# Side-Chain Variation in a Minibinder Against Ribonuclease VapC

The target is ribonuclease VapC.

Target sequence: MITLDTSALFALLNRKDPDHGRVKALLLFDPGPYLVPMGILAEIAYLVERRLGLAALEALLQDLEAGAFSLECGEKDLPRVRALVTRYRDLPLGLADAAVVAVAERSGGLVLSLDRHFHVVAEEGTIRVLP

Starting binder sequence: SPPAEREIRRLLRIADDPRLSRSERRAVFRQIVALVDNHDISHALKARVRRNQRKHGFPSAWLPYNDVAKDAADAQ

Co-folded model of the target and the binder:
């Protein structure tokens, strides 16, 4: 199982992204489930609609509805999310990224991301970052 | 590519087996994706693969072609 951040999910959804093929291949080799934190949903939805258009947003919503990704509520992660945001305030680690870390820590520790911020968090040994 | 299309049709039949686990069905579909990525296939077969993706709730972005009504209409 693997947890996706906004950067990885966006690269997957955008076939013209130079990292699209790499992200898709990594996800295809993971047996699943493919975890999407609720904490990234507003961010990914905004980016997809603005940069890829309404049809791409509709496809993403259809995928989520069909269970192609496991949408992780993460309400019980909030104490950990707050601790992460505080600890990494100078990075900074935002709410969306902290939600990704929290979900991954309880779900096998594997993060799919193109964002360098997760490598800083990975130094604690609670997560591993792909690629 | 007739050989790739024959293999995709075989895999689609396997993927529809109601006895498969979700993980097994996903593994079969990943093989279909690899063939679709590396070979030209007919519009009709593209539409059939898309219907299988939707039916089993796989990521739509795994397929390298759009999922609009126009593409489905062209396949029929």
């Amino acid at each position: 199982m693997i947890t996706l951040d906004t950067s990885a999910l966006f690269a997957l959804l955008n076939r013209k992204d130079p990292d699209h093929g790499r992200v898709k291949a990594l996800l295809l080799f993971d047996p699943g489930p493919y975890l999407v934190p609720m904490g990234i949903l507003a961010e990914i939805a905004y980016l997809v609609e603005r940069r890829l258009g309404l049809a791409a947003l509709e496809a993403l919503l259809q995928d989520l509805e069909a269970g192609a990704f496991s949408l992780e509520c993460g309400e019980k992660d909030l104490p950990r999310v707050r601790a992460l945001v505080t600890r990494y305030r100078d990075l900074p680690l935002g709410l969306a990224d902290a939600a990704v870390v929290a979900v991954a820590e309880r779900s096998g520790g594997l993060v799919l991301s193109l964002d360098r911020h997760f490598h800083v968090v990975a130094e604690e040994g609670t997560i591993r970052v792909l690629p | 590519s007739p050989p790739a299309e024959r293999e995709i049709r075989r895999l689609l039949r396997i993927a529809d087996d109601p006895r498969l686990s979700r993980s097994e069905r996903r593994a079969v579909f990943r093989q279909i994706v690899a063939l679709v990525d590396n070979h030209d296939i007919s519009h009709a077969l593209k539409a059939r693969v898309r219907r299988n993706q939707r039916k089993h709730g796989f990521p739509s972005a795994w397929l390298p072609y759009n999922d609009v009504a126009k593409d489905a209409a062209d396949a029929q």

All structures and effects on binding described here are computational predictions, not measurements.

## 1. Position 54

Judged against the starting design, which is the first baseline, a binder with R to T at position 54 has a predicted hold that is neither firmer nor looser. In helix 3, the arginine only grazes target Q62 and the threonine makes no stable contact, so there appears to be little to lose. The baseline keeps R54.

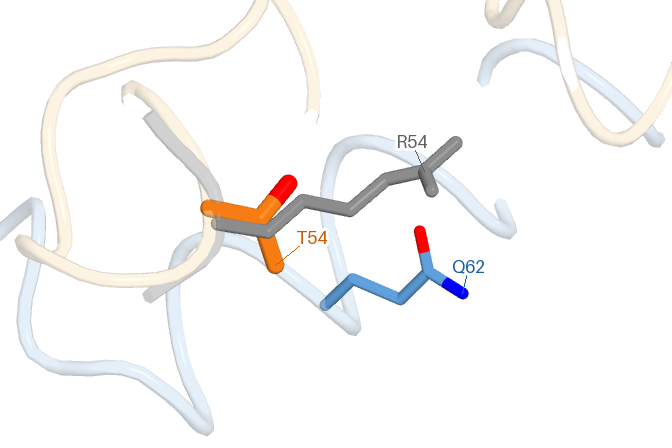
R to T at position 54 beside target Q62, with the old side chain gray, the new one orange and the target residue blue. Each close-up shows one of several predicted models, with close polar atoms joined by dashes; some don't hold up in repeat predictions, and the text doesn't count them.

## 2. Positions 37 and 64

Together, D to A at position 37 and P to L at position 64 seem to diminish predicted affinity greatly. In the baseline, D37 in helix 2 forms a salt bridge with target K24, and the loop residue P64 brushes target R15. The variant cannot be placed reliably on the target, and neither mutation can be blamed individually. Both are dropped.

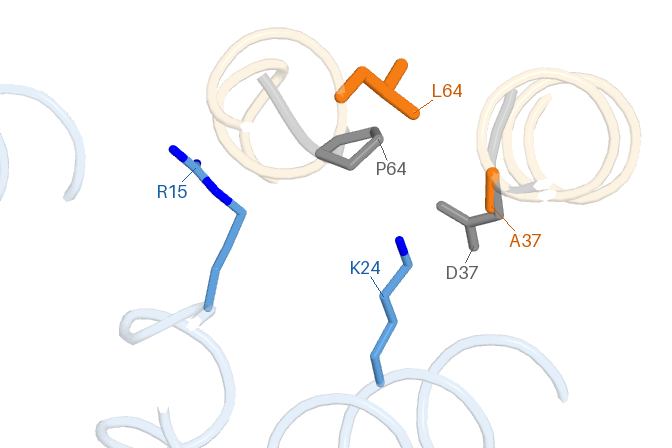
D to A at position 37 and P to L at position 64, overlaid on the baseline pose, with target R15 and K24.

## 3. Position 37

Computed affinity following D to W at position 37 turns out much lower. The tryptophan rests against target K24 in place of the salt bridge, and binder W62 loses its backbone hydrogen bond to the same lysine. The bulky ring may disturb the fit around K24, so the lost charge need not be the cause. The baseline stands.

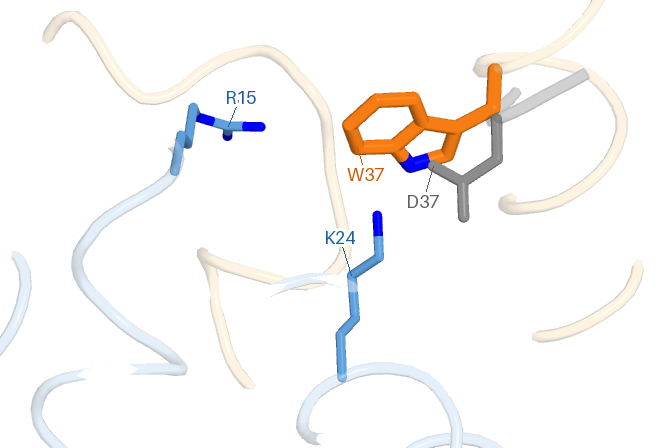
D to W at position 37, with target R15 and K24.

## 4. Positions 2 and 62

Combining P to G at position 2 with W to F at position 62 yields a predicted affinity gain. Position 2, in helix 1, has no lasting target contact with either residue. In the binder's loop, F62 retains the tryptophan's backbone hydrogen bond to target K24 and its packing against L28 and Y34, while adding target L12 and L27.

The smaller ring plausibly fits this hydrophobic patch better, although the two mutations are not tested separately. Both enter the baseline.

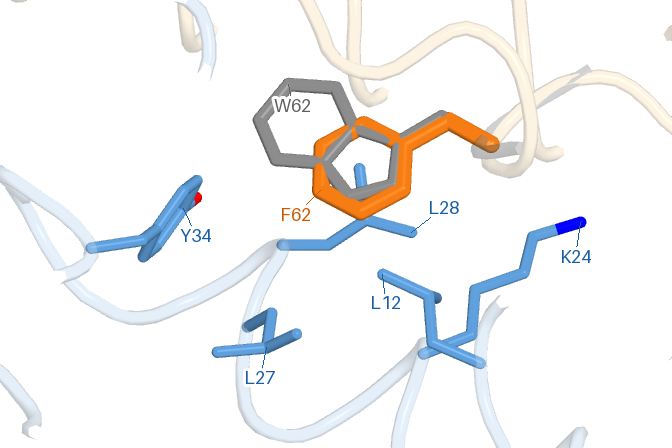
W to F at position 62 among target L12, K24, L27, L28 and Y34.

## 5. Position 26

Grafting R to L at position 26 onto the baseline improves its modelled grip. The arginine, in helix 2, lies against target P31 and hydrogen-bonds to Y34, whereas the leucine packs against target L28, D30 and P31. A compact nonpolar side chain probably suits this largely hydrophobic stretch, where a target helix gives way to a loop. L26 is carried forward.

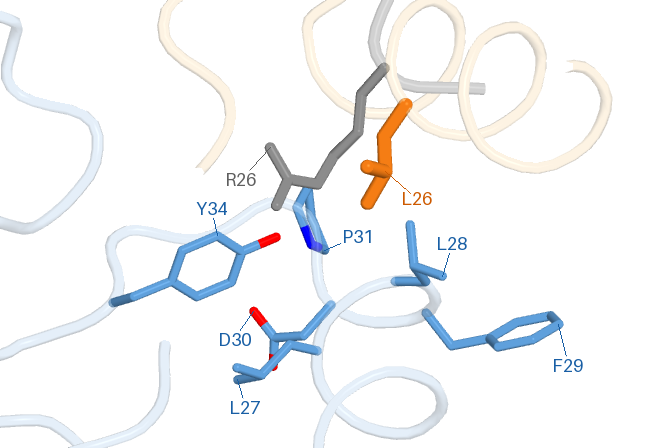
R to L at position 26, with target L27 through P31 and Y34.

## 6. Positions 60 and 62

With S to G at position 60 and F to M at position 62, the predicted hold is about as firm as the baseline's. Glycine keeps the backbone hydrogen bond to target D63 but lacks the serine's side-chain bond. Methionine still meets target L27 and L28, though no longer L12 or Y34. The pose shifts and binder R54 engages target A59 and Q62, perhaps offsetting these losses. Neither mutation is kept.

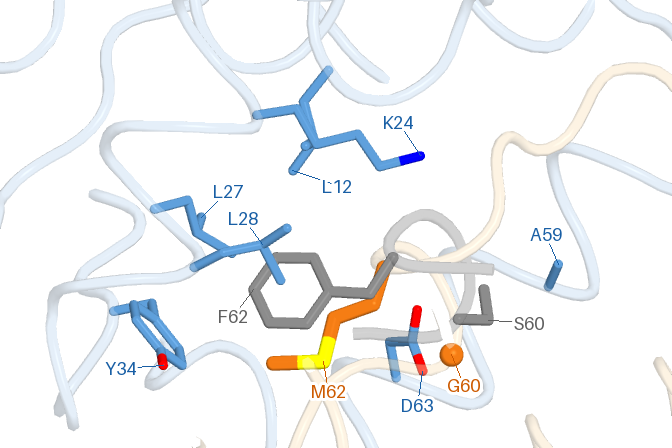
S to G at position 60 and F to M at position 62, with target residues including L12, L27, L28, Y34 and D63.

## 7. Position 37

The mutation D to E at position 37 seems to leave predicted affinity intact. Glutamate is longer by a methylene group but carries the same charge, and it preserves the salt bridge with target K24. The baseline retains D37.

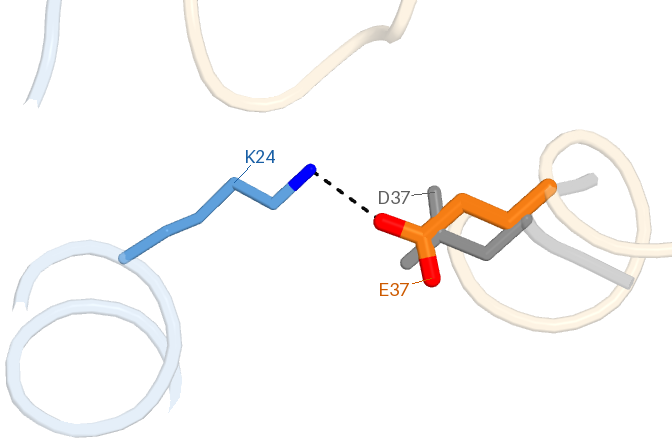
D to E at position 37 beside target K24.

## 8. Position 62

Modelled affinity after F to V at position 62 comes out lower. Valine keeps the backbone hydrogen bond to target K24 and the contact with L28, but loses L12, L27 and Y34. The pose shifts, and new contacts from binder R54 do not make up the difference. Valine is probably too short for a patch that larger side chains cover more fully, and F62 stays.

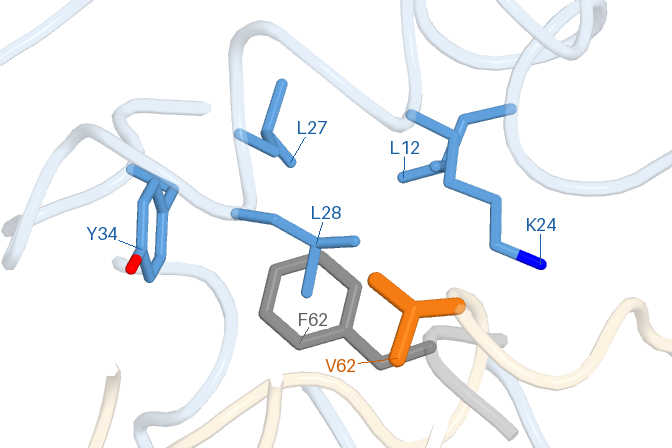
F to V at position 62 among target L12, K24, L27, L28 and Y34.

## 9. Position 74

The variant with D to A at position 74 gives parity in predicted affinity. Neither residue at this helix 4 site engages the target consistently, which is in keeping with a neutral result. The mutation is not retained.

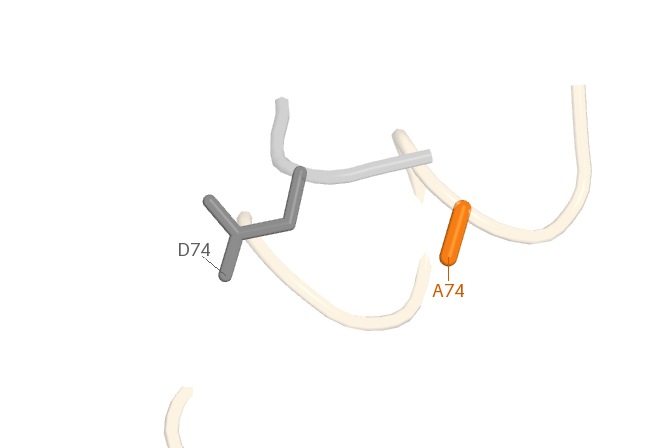
D to A at position 74, with the old binder overlaid on the new pose and no target residue near enough to draw.

## 10. Position 53

Introducing Q to L at position 53 tightens the binder's predicted grip. The glutamine, in helix 3, only skims target D63, and the leucine has no persistent target contact, so direct contacts do not explain the gain.

The effect may be indirect, through the way the helix sits. Neighbouring R54 now forms a salt bridge with target D63 and packs against Q62 and A66, while the binder's loop gives up some contact with target L12 and L13. L53 joins the baseline.

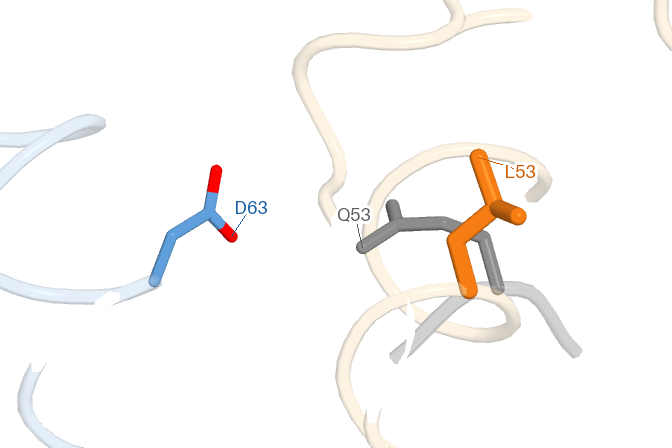
Q to L at position 53, with target D63.

## 11. Position 46

Relative to the baseline, K to R at position 46 leaves the computed hold neither firmer nor looser. The lysine, in helix 3, has no regular partner on the target. The arginine brings its positive charge near target R15, apparently at little cost. K46 remains.

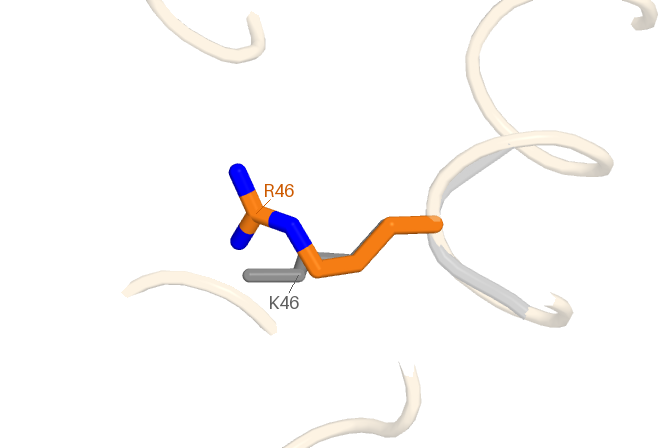
K to R at position 46, with no target residue close enough to be shown.

## 12. Position 54

Changing R to L at position 54 appears to preserve predicted affinity. The arginine's salt bridge with target D63 and its contact with A66 disappear, while the leucine lies against target Q62 and D63. Binder A61 gains a backbone hydrogen bond to D63, which may compensate. The baseline is unchanged.

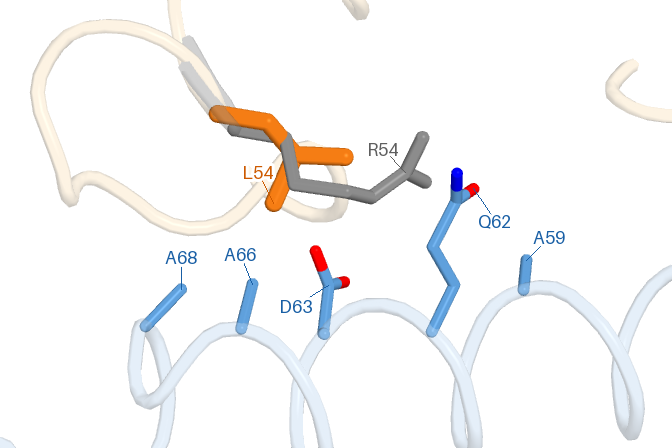
R to L at position 54, with target A59, Q62, D63, A66 and A68.

## 13. Position 64

Expected affinity following P to G at position 64 is essentially unchanged. The proline packs against target R15 and H20, whereas glycine only brushes target L12, L13 and R15. The ring thus seems dispensable here, though this does not show whether the larger leucine of step 2 is tolerated. P64 is kept.

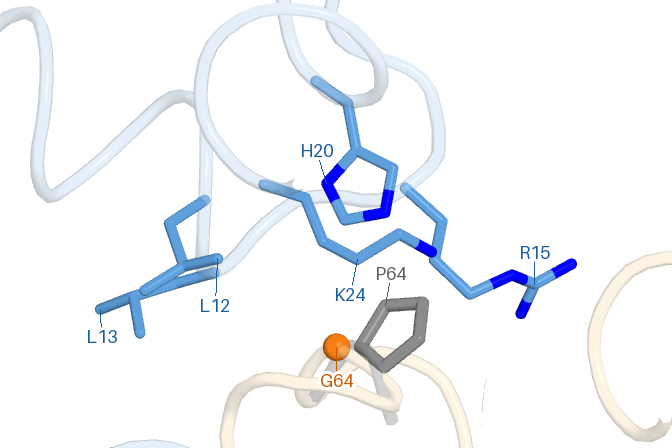
P to G at position 64, with target L12, L13, R15, H20 and K24.

## 14. Position 22

The variant carrying R to V at position 22 comes out level in predicted affinity. In helix 2, valine still touches target P31 but cannot make the arginine's hydrogen bond to its backbone, and binder L26 loses contact with that proline. Neither lost interaction appears decisive. R22 stays.

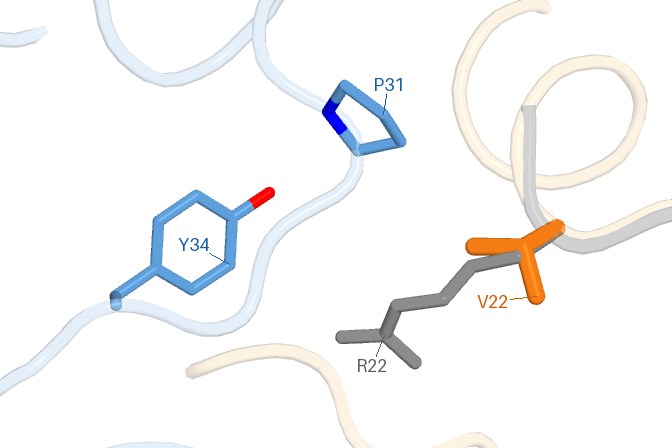
R to V at position 22 near target P31 and Y34.

## 15. Position 54

Grafting R to T at position 54 onto the current baseline leaves its modelled grip unchanged. Unlike in step 1, the arginine now has a salt bridge with target D63 and packing against Q62 and A66 to lose, and the threonine scarcely reaches D63. This argues against those contacts being the sole source of the gain in step 10, although binder A61 again picks up a backbone hydrogen bond to D63. The mutation is dropped.

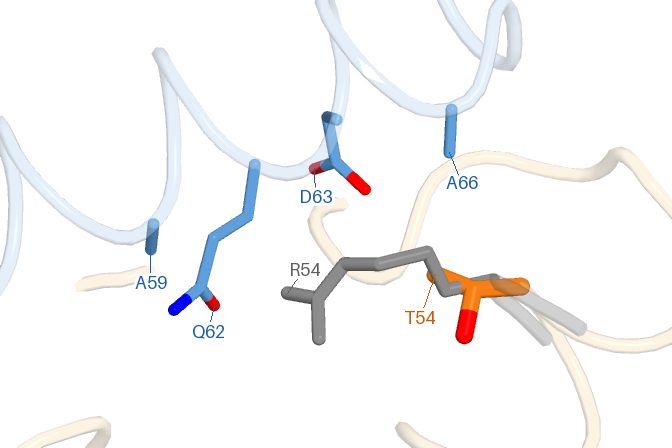
R to T at position 54, with target A59, Q62, D63 and A66.

## 16. Position 60

Judged against the baseline, S to A at position 60 gives much the same predicted hold. Alanine loses the hydroxyl's hydrogen bond to target D63 but keeps the backbone one, and binder A61 adds its own. As with glycine in step 6, the main chain seems sufficient. S60 remains.

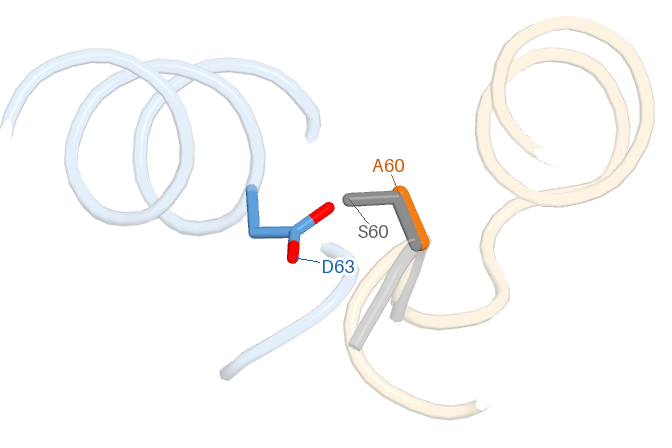
S to A at position 60 beside target D63.

## 17. Position 37

The mutation D to P at position 37 seems to leave computed affinity intact. Proline forfeits the salt bridge with target K24 and makes no steady contact of its own. The bridge is therefore unlikely to be essential in this baseline, which supports bulk as the problem in step 3, although that step uses an earlier design. D37 is retained.

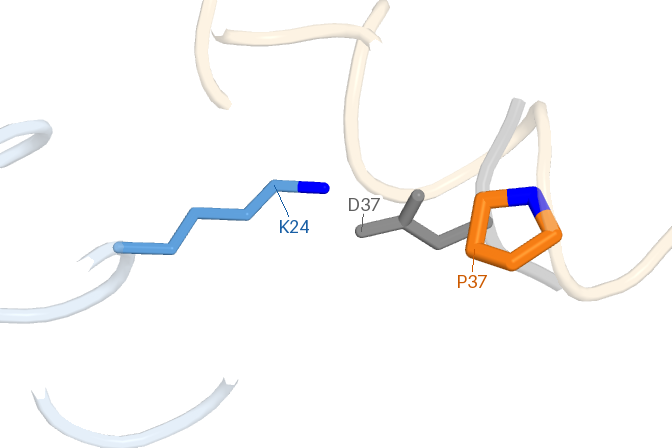
D to P at position 37 beside target K24.

## The final design and what the predictions favor

The best design is the baseline set in step 10, and its predicted binding is far better than that of the start. It carries P to G at position 2, R to L at position 26, Q to L at position 53 and W to F at position 62.

Final binder sequence: SGPAEREIRRLLRIADDPRLSRSERLAVFRQIVALVDNHDISHALKARVRRNLRKHGFPSAFLPYNDVAKDAADAQ

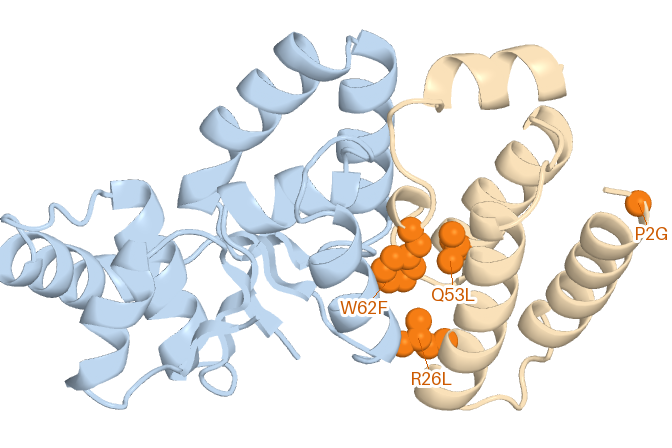
The final complex, with the target pale blue, the binder pale orange and the side chains that differ from the start as orange spheres.

In the confidently modelled interface, binder L26, R30 and V33 in helix 2 gather around target L28. The binder's loop from F58 to D67 supplies much of the rest. Its P59 and F62 cover hydrophobic surface around target Y34, Y65 lies against target L13, A56, A59 and L60, and N66 and D67 engage target R15. Many of these binder positions are never varied, so their preferences remain untested.

The predictions chiefly favor well-fitted nonpolar side chains on the binder: leucine at position 26 and a sizeable hydrophobic residue at 62, where phenylalanine features in the best design and methionine is tolerated in a paired change. They also favor leucine at 53, apparently for indirect reasons. The polar side-chain contacts at 22, 37, 54 and 60 can each be given up at little predicted cost. The choices to avoid are a side chain as short as valine at 62, bulky tryptophan at 37, and alanine at 37 combined with leucine at 64.